# Nanobody substitutions against a CdiI immunity protein domain

The target is a CdiI immunity protein domain-containing protein from Mycobacteriaceae.

Target sequence: MTDRPGITDSIAARQNMAAAVCEAFGFPREDWPMFARWAAAPLTPHDEEALYQYVDVMIAERCWKPTDDLLSHLIDLEVDGVELTADDIHRFVATLTTGAR

Starting nanobody, numbered sequentially along the chain: EVQLVESGGGVVQPGGSLRLSCAASGFIRFILIMYWYRQAAGIERELIASIASRGTTNYVDSVKGRFTISRDNSENTMYLQMNSLRAEDTGLYYCTAFIIIPIGPRELEAYYYWGQGTLVTVSS

Nothing here comes from a binding experiment; every structure and outcome is a prediction.

## 1. L108R

The binder's L108, in CDR3, rests against target L77 and F92. How does L108R compare with the starting design?

It probably underperforms, so leucine stays. No reliable binding arrangement emerges with arginine. A likely reason is that these two hydrophobic target residues offer nothing to compensate for burying a charge.

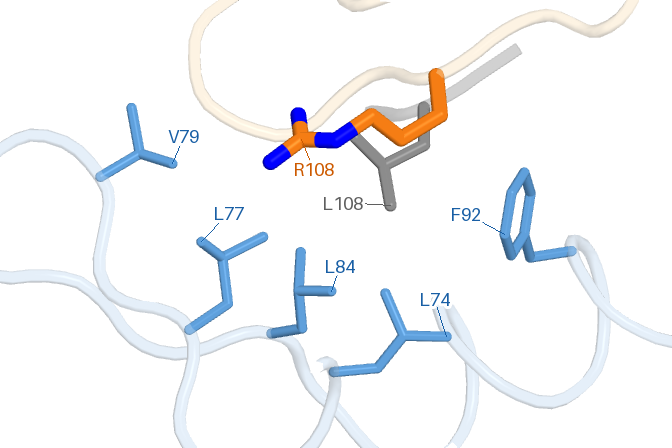
L108R is shown with the old side chain in gray, the new one in orange, and target L74, L77, V79, L84 and F92 in blue. Each close-up shows one of several predicted models, with close polar atoms joined by dashes; only those that persist from model to model count as bonds in the text.

## 2. A52R

In CDR2, binder A52 touches target A20. What consequence does A52R have for binding?

Predicted binding becomes weaker, and the substitution is set aside. The variant's placement on the target is uncertain, but a contact between two alanines probably leaves little room for a long side chain.

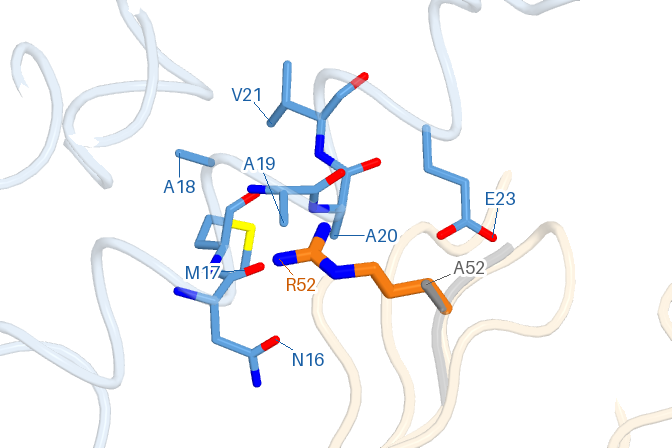
A52R is laid onto the earlier design's pose, beside target M17, A20 and E23.

## 3. L32R

Binder L32, in CDR1, lies against M17, A20 and V21 on a target helix. Should I expect L32R to leave binding intact, or change it?

Expect a change for the worse; the starting design stays. The complex cannot be modelled with confidence, plausibly because this nonpolar helix face suits a hydrocarbon side chain better than a charged one.

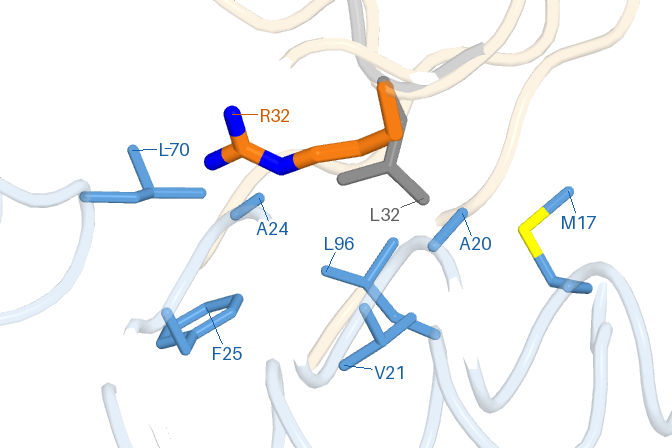
L32R is overlaid on the earlier design's pose, with target M17, A20, V21 and L96.

## 4. T56K

Binder T56, in CDR2, hydrogen-bonds to target E23 through both backbone and side chain. Would skipping T56K mean missing a better binder?

No, it is predicted to bind about the same, so threonine remains. Lysine keeps the backbone bond but forms no salt bridge with E23. Binder R54 and G55 lose their backbone bonds to E23, and A52 leaves target A20. The contacts do not explain why these losses cost so little.

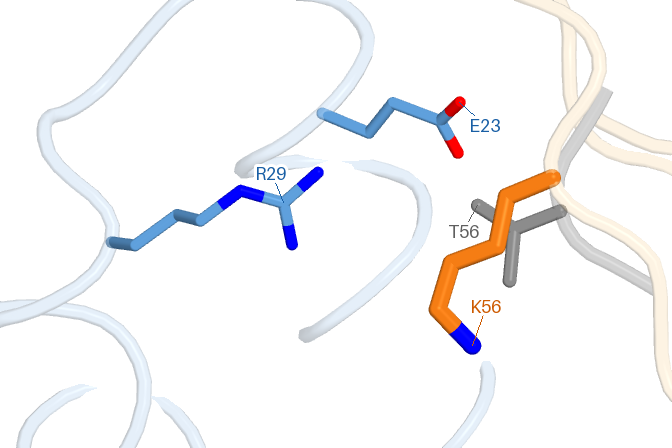
T56K appears with target E23 and R29.

## 5. S53R

Binder S53, also in CDR2, only grazes target E23 and A24. In which direction does S53R shift affinity?

Downward: predicted affinity drops, and serine is retained. There is no dependable model of the new contacts. Arginine could in principle pair with E23, but it may be too bulky this close to the helix.

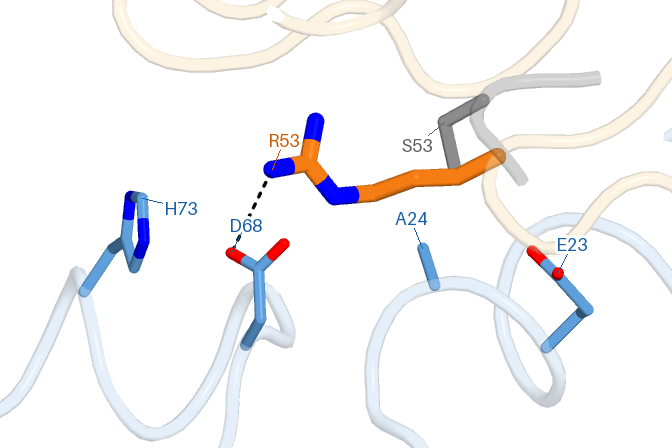
S53R is drawn with target E23, A24, D68 and H73.

## 6. L32I

Binder L32 contacts target M17, A20 and V21. If the starting design acquires L32I, which way does binding move?

Sharply upward in the prediction, making this the best design so far. Isoleucine keeps target A20 and V21 and trades M17 for L96. CDR2 gains contacts too: binder A52 meets target E23, S53 meets A24, and T56 hydrogen-bonds to target R29.

Leucine and isoleucine are equally large and both hydrophobic, so shape is the likely cause. Branching nearer the backbone may seat both loops more snugly against the helix.

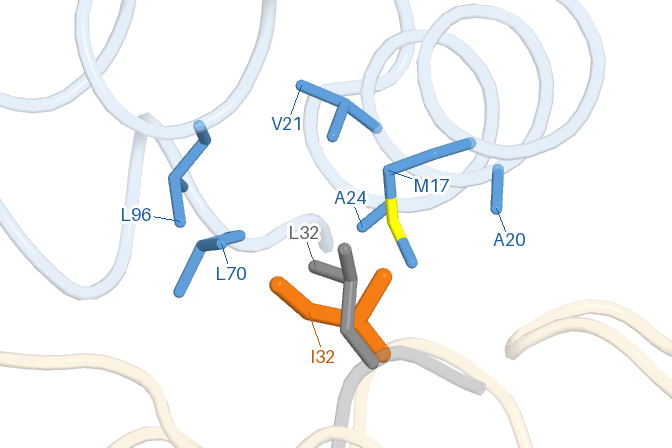
L32I is shown among target M17, A20, V21 and L96.

## 7. I33G

The neighbouring binder residue, I33, covers target M17 and A20. How does I33G compare with the best design so far?

It is predicted to underperform by a wide margin and is discarded. Glycine makes no lasting contact with the target. Removing the side chain probably uncovers part of the hydrophobic patch and may also loosen CDR1.

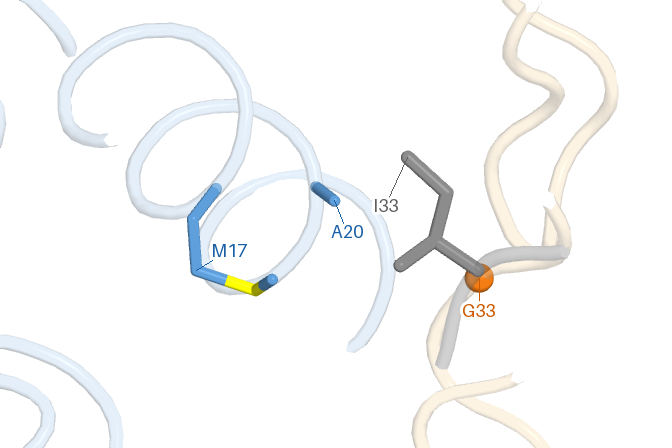
I33G appears beside target M17 and A20.

## 8. S53D

With L32I in place, binder S53 sits against target A24. What does S53D do to binding?

Modelled binding becomes much weaker, so serine stays. Aspartate finds no stable partner, and contacts disappear between binder A52 and target A20, binder T56 and target R29, and binder W114 and target R4. Repulsion from target E23 is a plausible cause. Taken with S53R, this suggests that the position prefers a small, neutral residue.

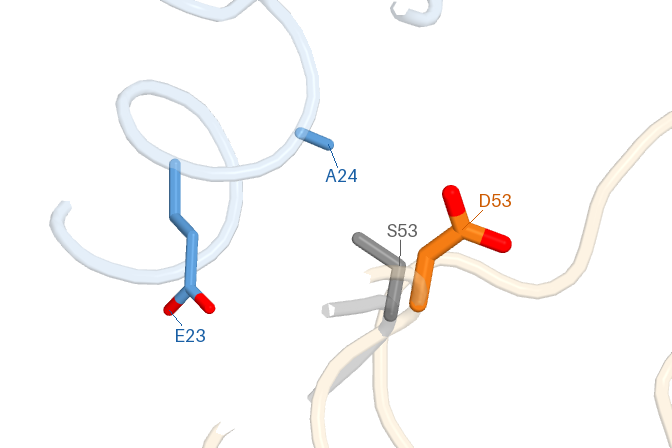
S53D is drawn with target E23 and A24.

## 9. R106D

In CDR3, binder R106 lies along target V82, E83 and L84, hydrogen-bonds to the E83 backbone and forms a salt bridge with D88. Is R106D likely to preserve binding or alter it?

It alters predicted binding for the worse and is not kept. Aspartate touches only target V82. It is probably too short to span this loop, and its charge is unfavorable near E83 and D88.

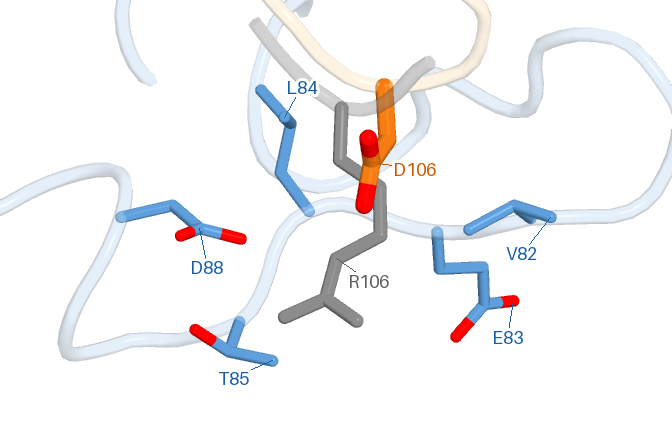
R106D is shown with target V82, E83, L84 and D88.

## 10. R54G

Binder R54, in CDR2, leans on target E23, bonds to it through the backbone, and also hydrogen-bonds to the backbone of target D68. Would leaving out R54G mean missing a better binder?

Yes, it is predicted to bind better, and L32I+R54G becomes the best design so far. Glycine retains only the backbone bond to E23, while binder A52 and W114 lose touch with target A20 and R4, respectively. Lost contacts cannot explain a gain; perhaps glycine lets the loop turn around E23 with less strain.

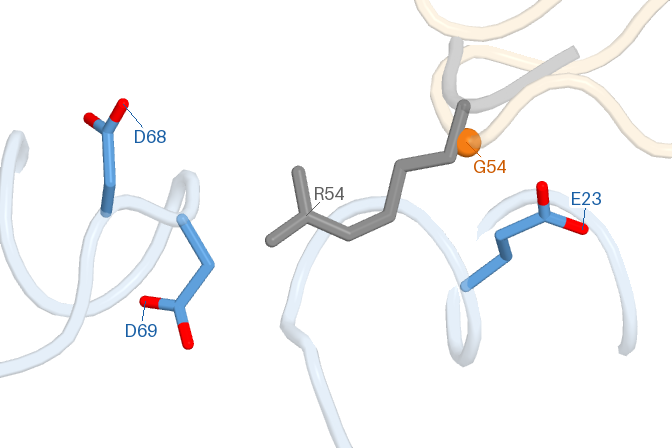
R54G appears with target E23, D68 and D69.

## 11. G54N

Binder G54 now holds target E23 through its backbone alone. Which way does G54N push affinity?

Predicted affinity falls steeply, so glycine stays. Asparagine touches E23 and hydrogen-bonds to it, but the backbone bonds from binder positions 54, 55 and 56 vanish. Since glycine outperforms both arginine and asparagine, the shape of this turn seems to matter more than side-chain contacts.

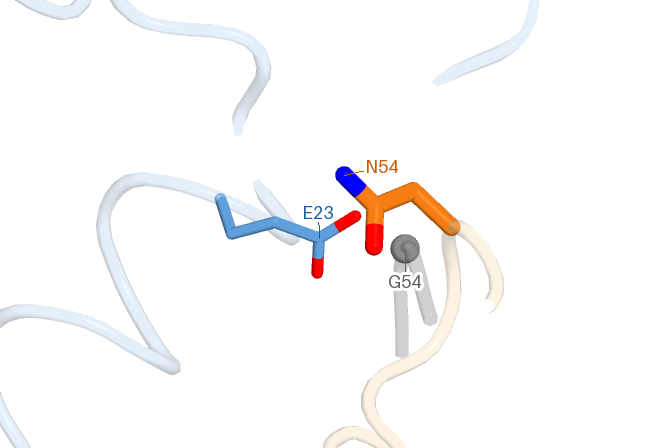
G54N is drawn beside target E23.

## 12. R106Q

Binder R106 still spans target V82, E83 and L84 and pairs with D88. If the best design so far takes on R106Q, where does binding go?

Probably nowhere: the prediction stays flat, and arginine remains. Glutamine loses the salt bridge but contacts target V79, V82 and L84 and hydrogen-bonds to the backbones of V82 and E83. Binder A52 regains target A20, while binder R29 leaves target L77. The new contacts may offset the missing charge pair.

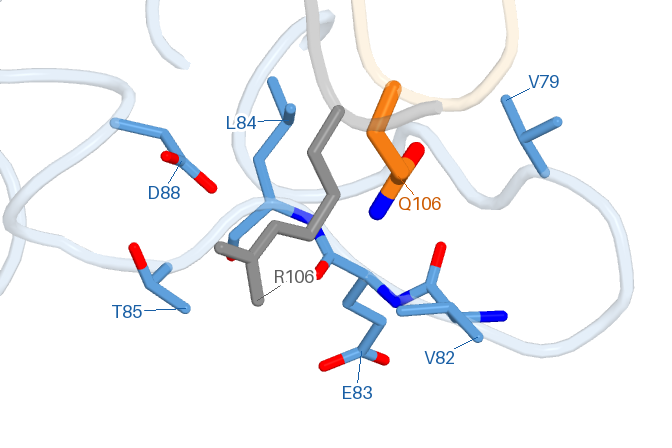
R106Q is shown with target V79, V82, E83, L84 and D88.

## 13. R106K

How does R106K fare against the best design so far, whose arginine contacts target V82, E83, L84 and D88?

It probably matches that design and is not adopted. Lysine keeps V82, L84 and the D88 salt bridge. Again, binder A52 regains target A20 and binder R29 loses target L77. Across the variants at 106, what seems to count is a fairly long polar side chain without negative charge.

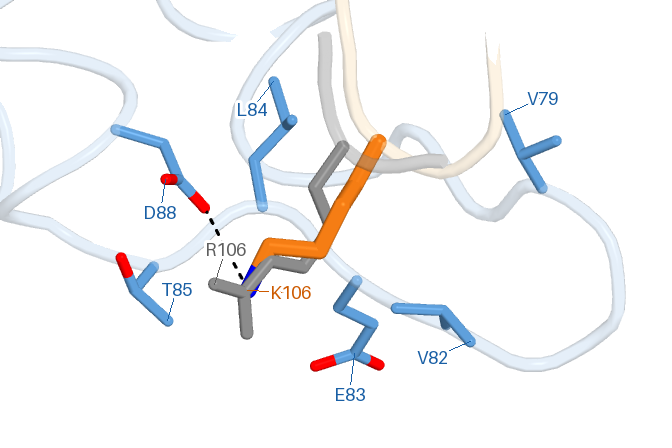
R106K appears with target V82, E83, L84 and D88.

## 14. R29L

The binder's own R29, in CDR1, rests on target L77. What effect does R29L have on binding?

Computed binding becomes stronger, and R29L joins L32I+R54G in the best design so far. Leucine keeps the L77 contact, binder F30 reaches target H73, and binder P105 meets target V79 and D80. In exchange, binder R106, L108 and Y112 lose target E83, L77 and M17, respectively. A nonpolar side chain probably suits the surface around target L74 and L77 better than a charged one.

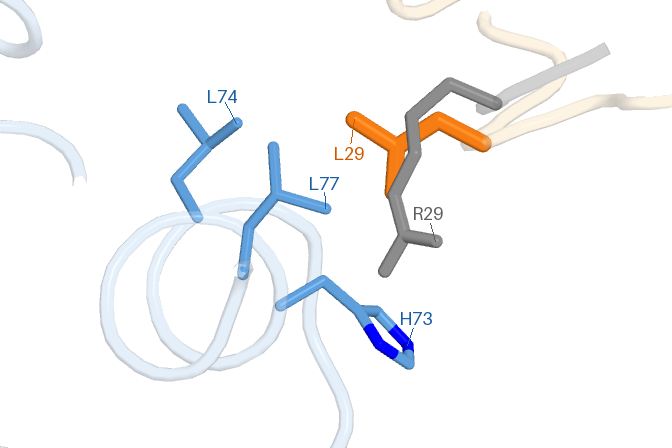
R29L is drawn with target H73, L74 and L77.

## 15. F30Y

Binder F30, in CDR1, nestles against target A24, L70 and H73. Should I expect F30Y to change binding?

No, predicted binding is about the same, and phenylalanine stays. Tyrosine keeps those contacts and adds a hydrogen bond to the A24 backbone, while binder Y111 picks up target T2. The new bond may only repay the cost of taking the hydroxyl out of water.

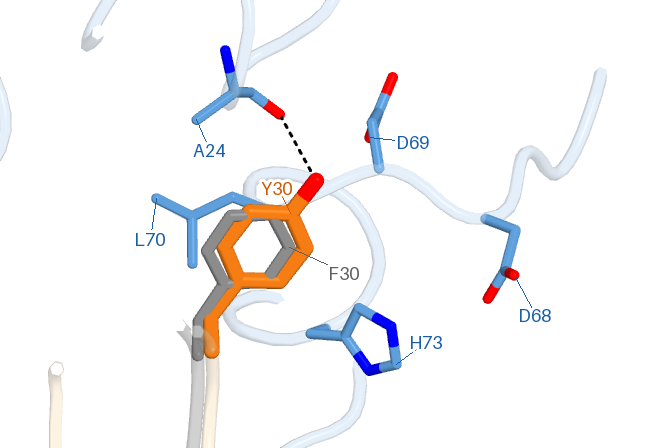
F30Y is shown among target A24, L70 and H73.

## 16. Y112V

Binder Y112, in CDR3, now touches only target R4. Would dropping Y112V mean passing up a better binder?

No, it is expected to bind about equally well, so tyrosine is retained. Valine contacts target D3, R4 and P5. This stretch near the target's N-terminus may be too flexible for extra contacts to add much.

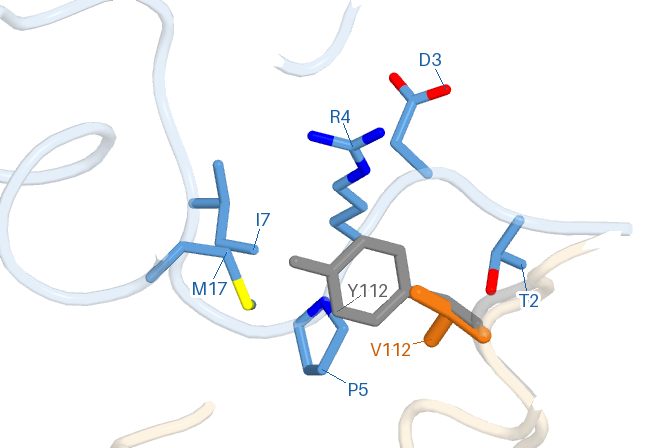
Y112V appears with target D3, R4, P5 and I7.

## What does this target want from a binder?

The best design overall is R29L+L32I+R54G, which has a confidently modelled interface and is predicted to bind far better than the start.

Its sequence: EVQLVESGGGVVQPGGSLRLSCAASGFILFIIIMYWYRQAAGIERELIASIASGGTTNYVDSVKGRFTISRDNSENTMYLQMNSLRAEDTGLYYCTAFIIIPIGPRELEAYYYWGQGTLVTVSS

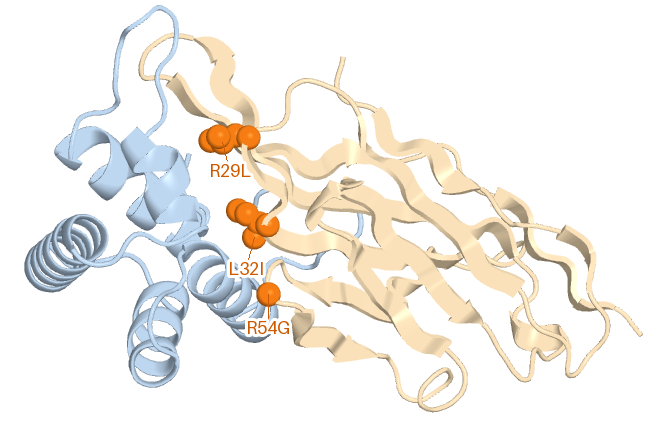
The whole final complex shows the target in pale blue and the binder in pale orange, with side chains that differ from the start as orange spheres.

The predictions favor a hydrophobic core against the target's helices. In CDR1, that means leucine at 29 on target L77, an aromatic ring at 30 against target A24, L70 and H73, and isoleucines at 32 and 33 over target A20. In CDR3, L108 covers target F92. Binder F98 and I100 extend this core, though neither is varied here.

In CDR2, they favor a compact turn whose backbone holds target E23, with small residues at 52 and 53 and glycine at 54. Other positions appear more tolerant: 56 accepts threonine or lysine, 112 tyrosine or valine, and 106 arginine, lysine or glutamine.

They argue against arginine at binder positions 32, 52, 53 and 108, aspartate at 53 or 106 near the target's acidic residues, asparagine at 54, and removing the side chain at 33.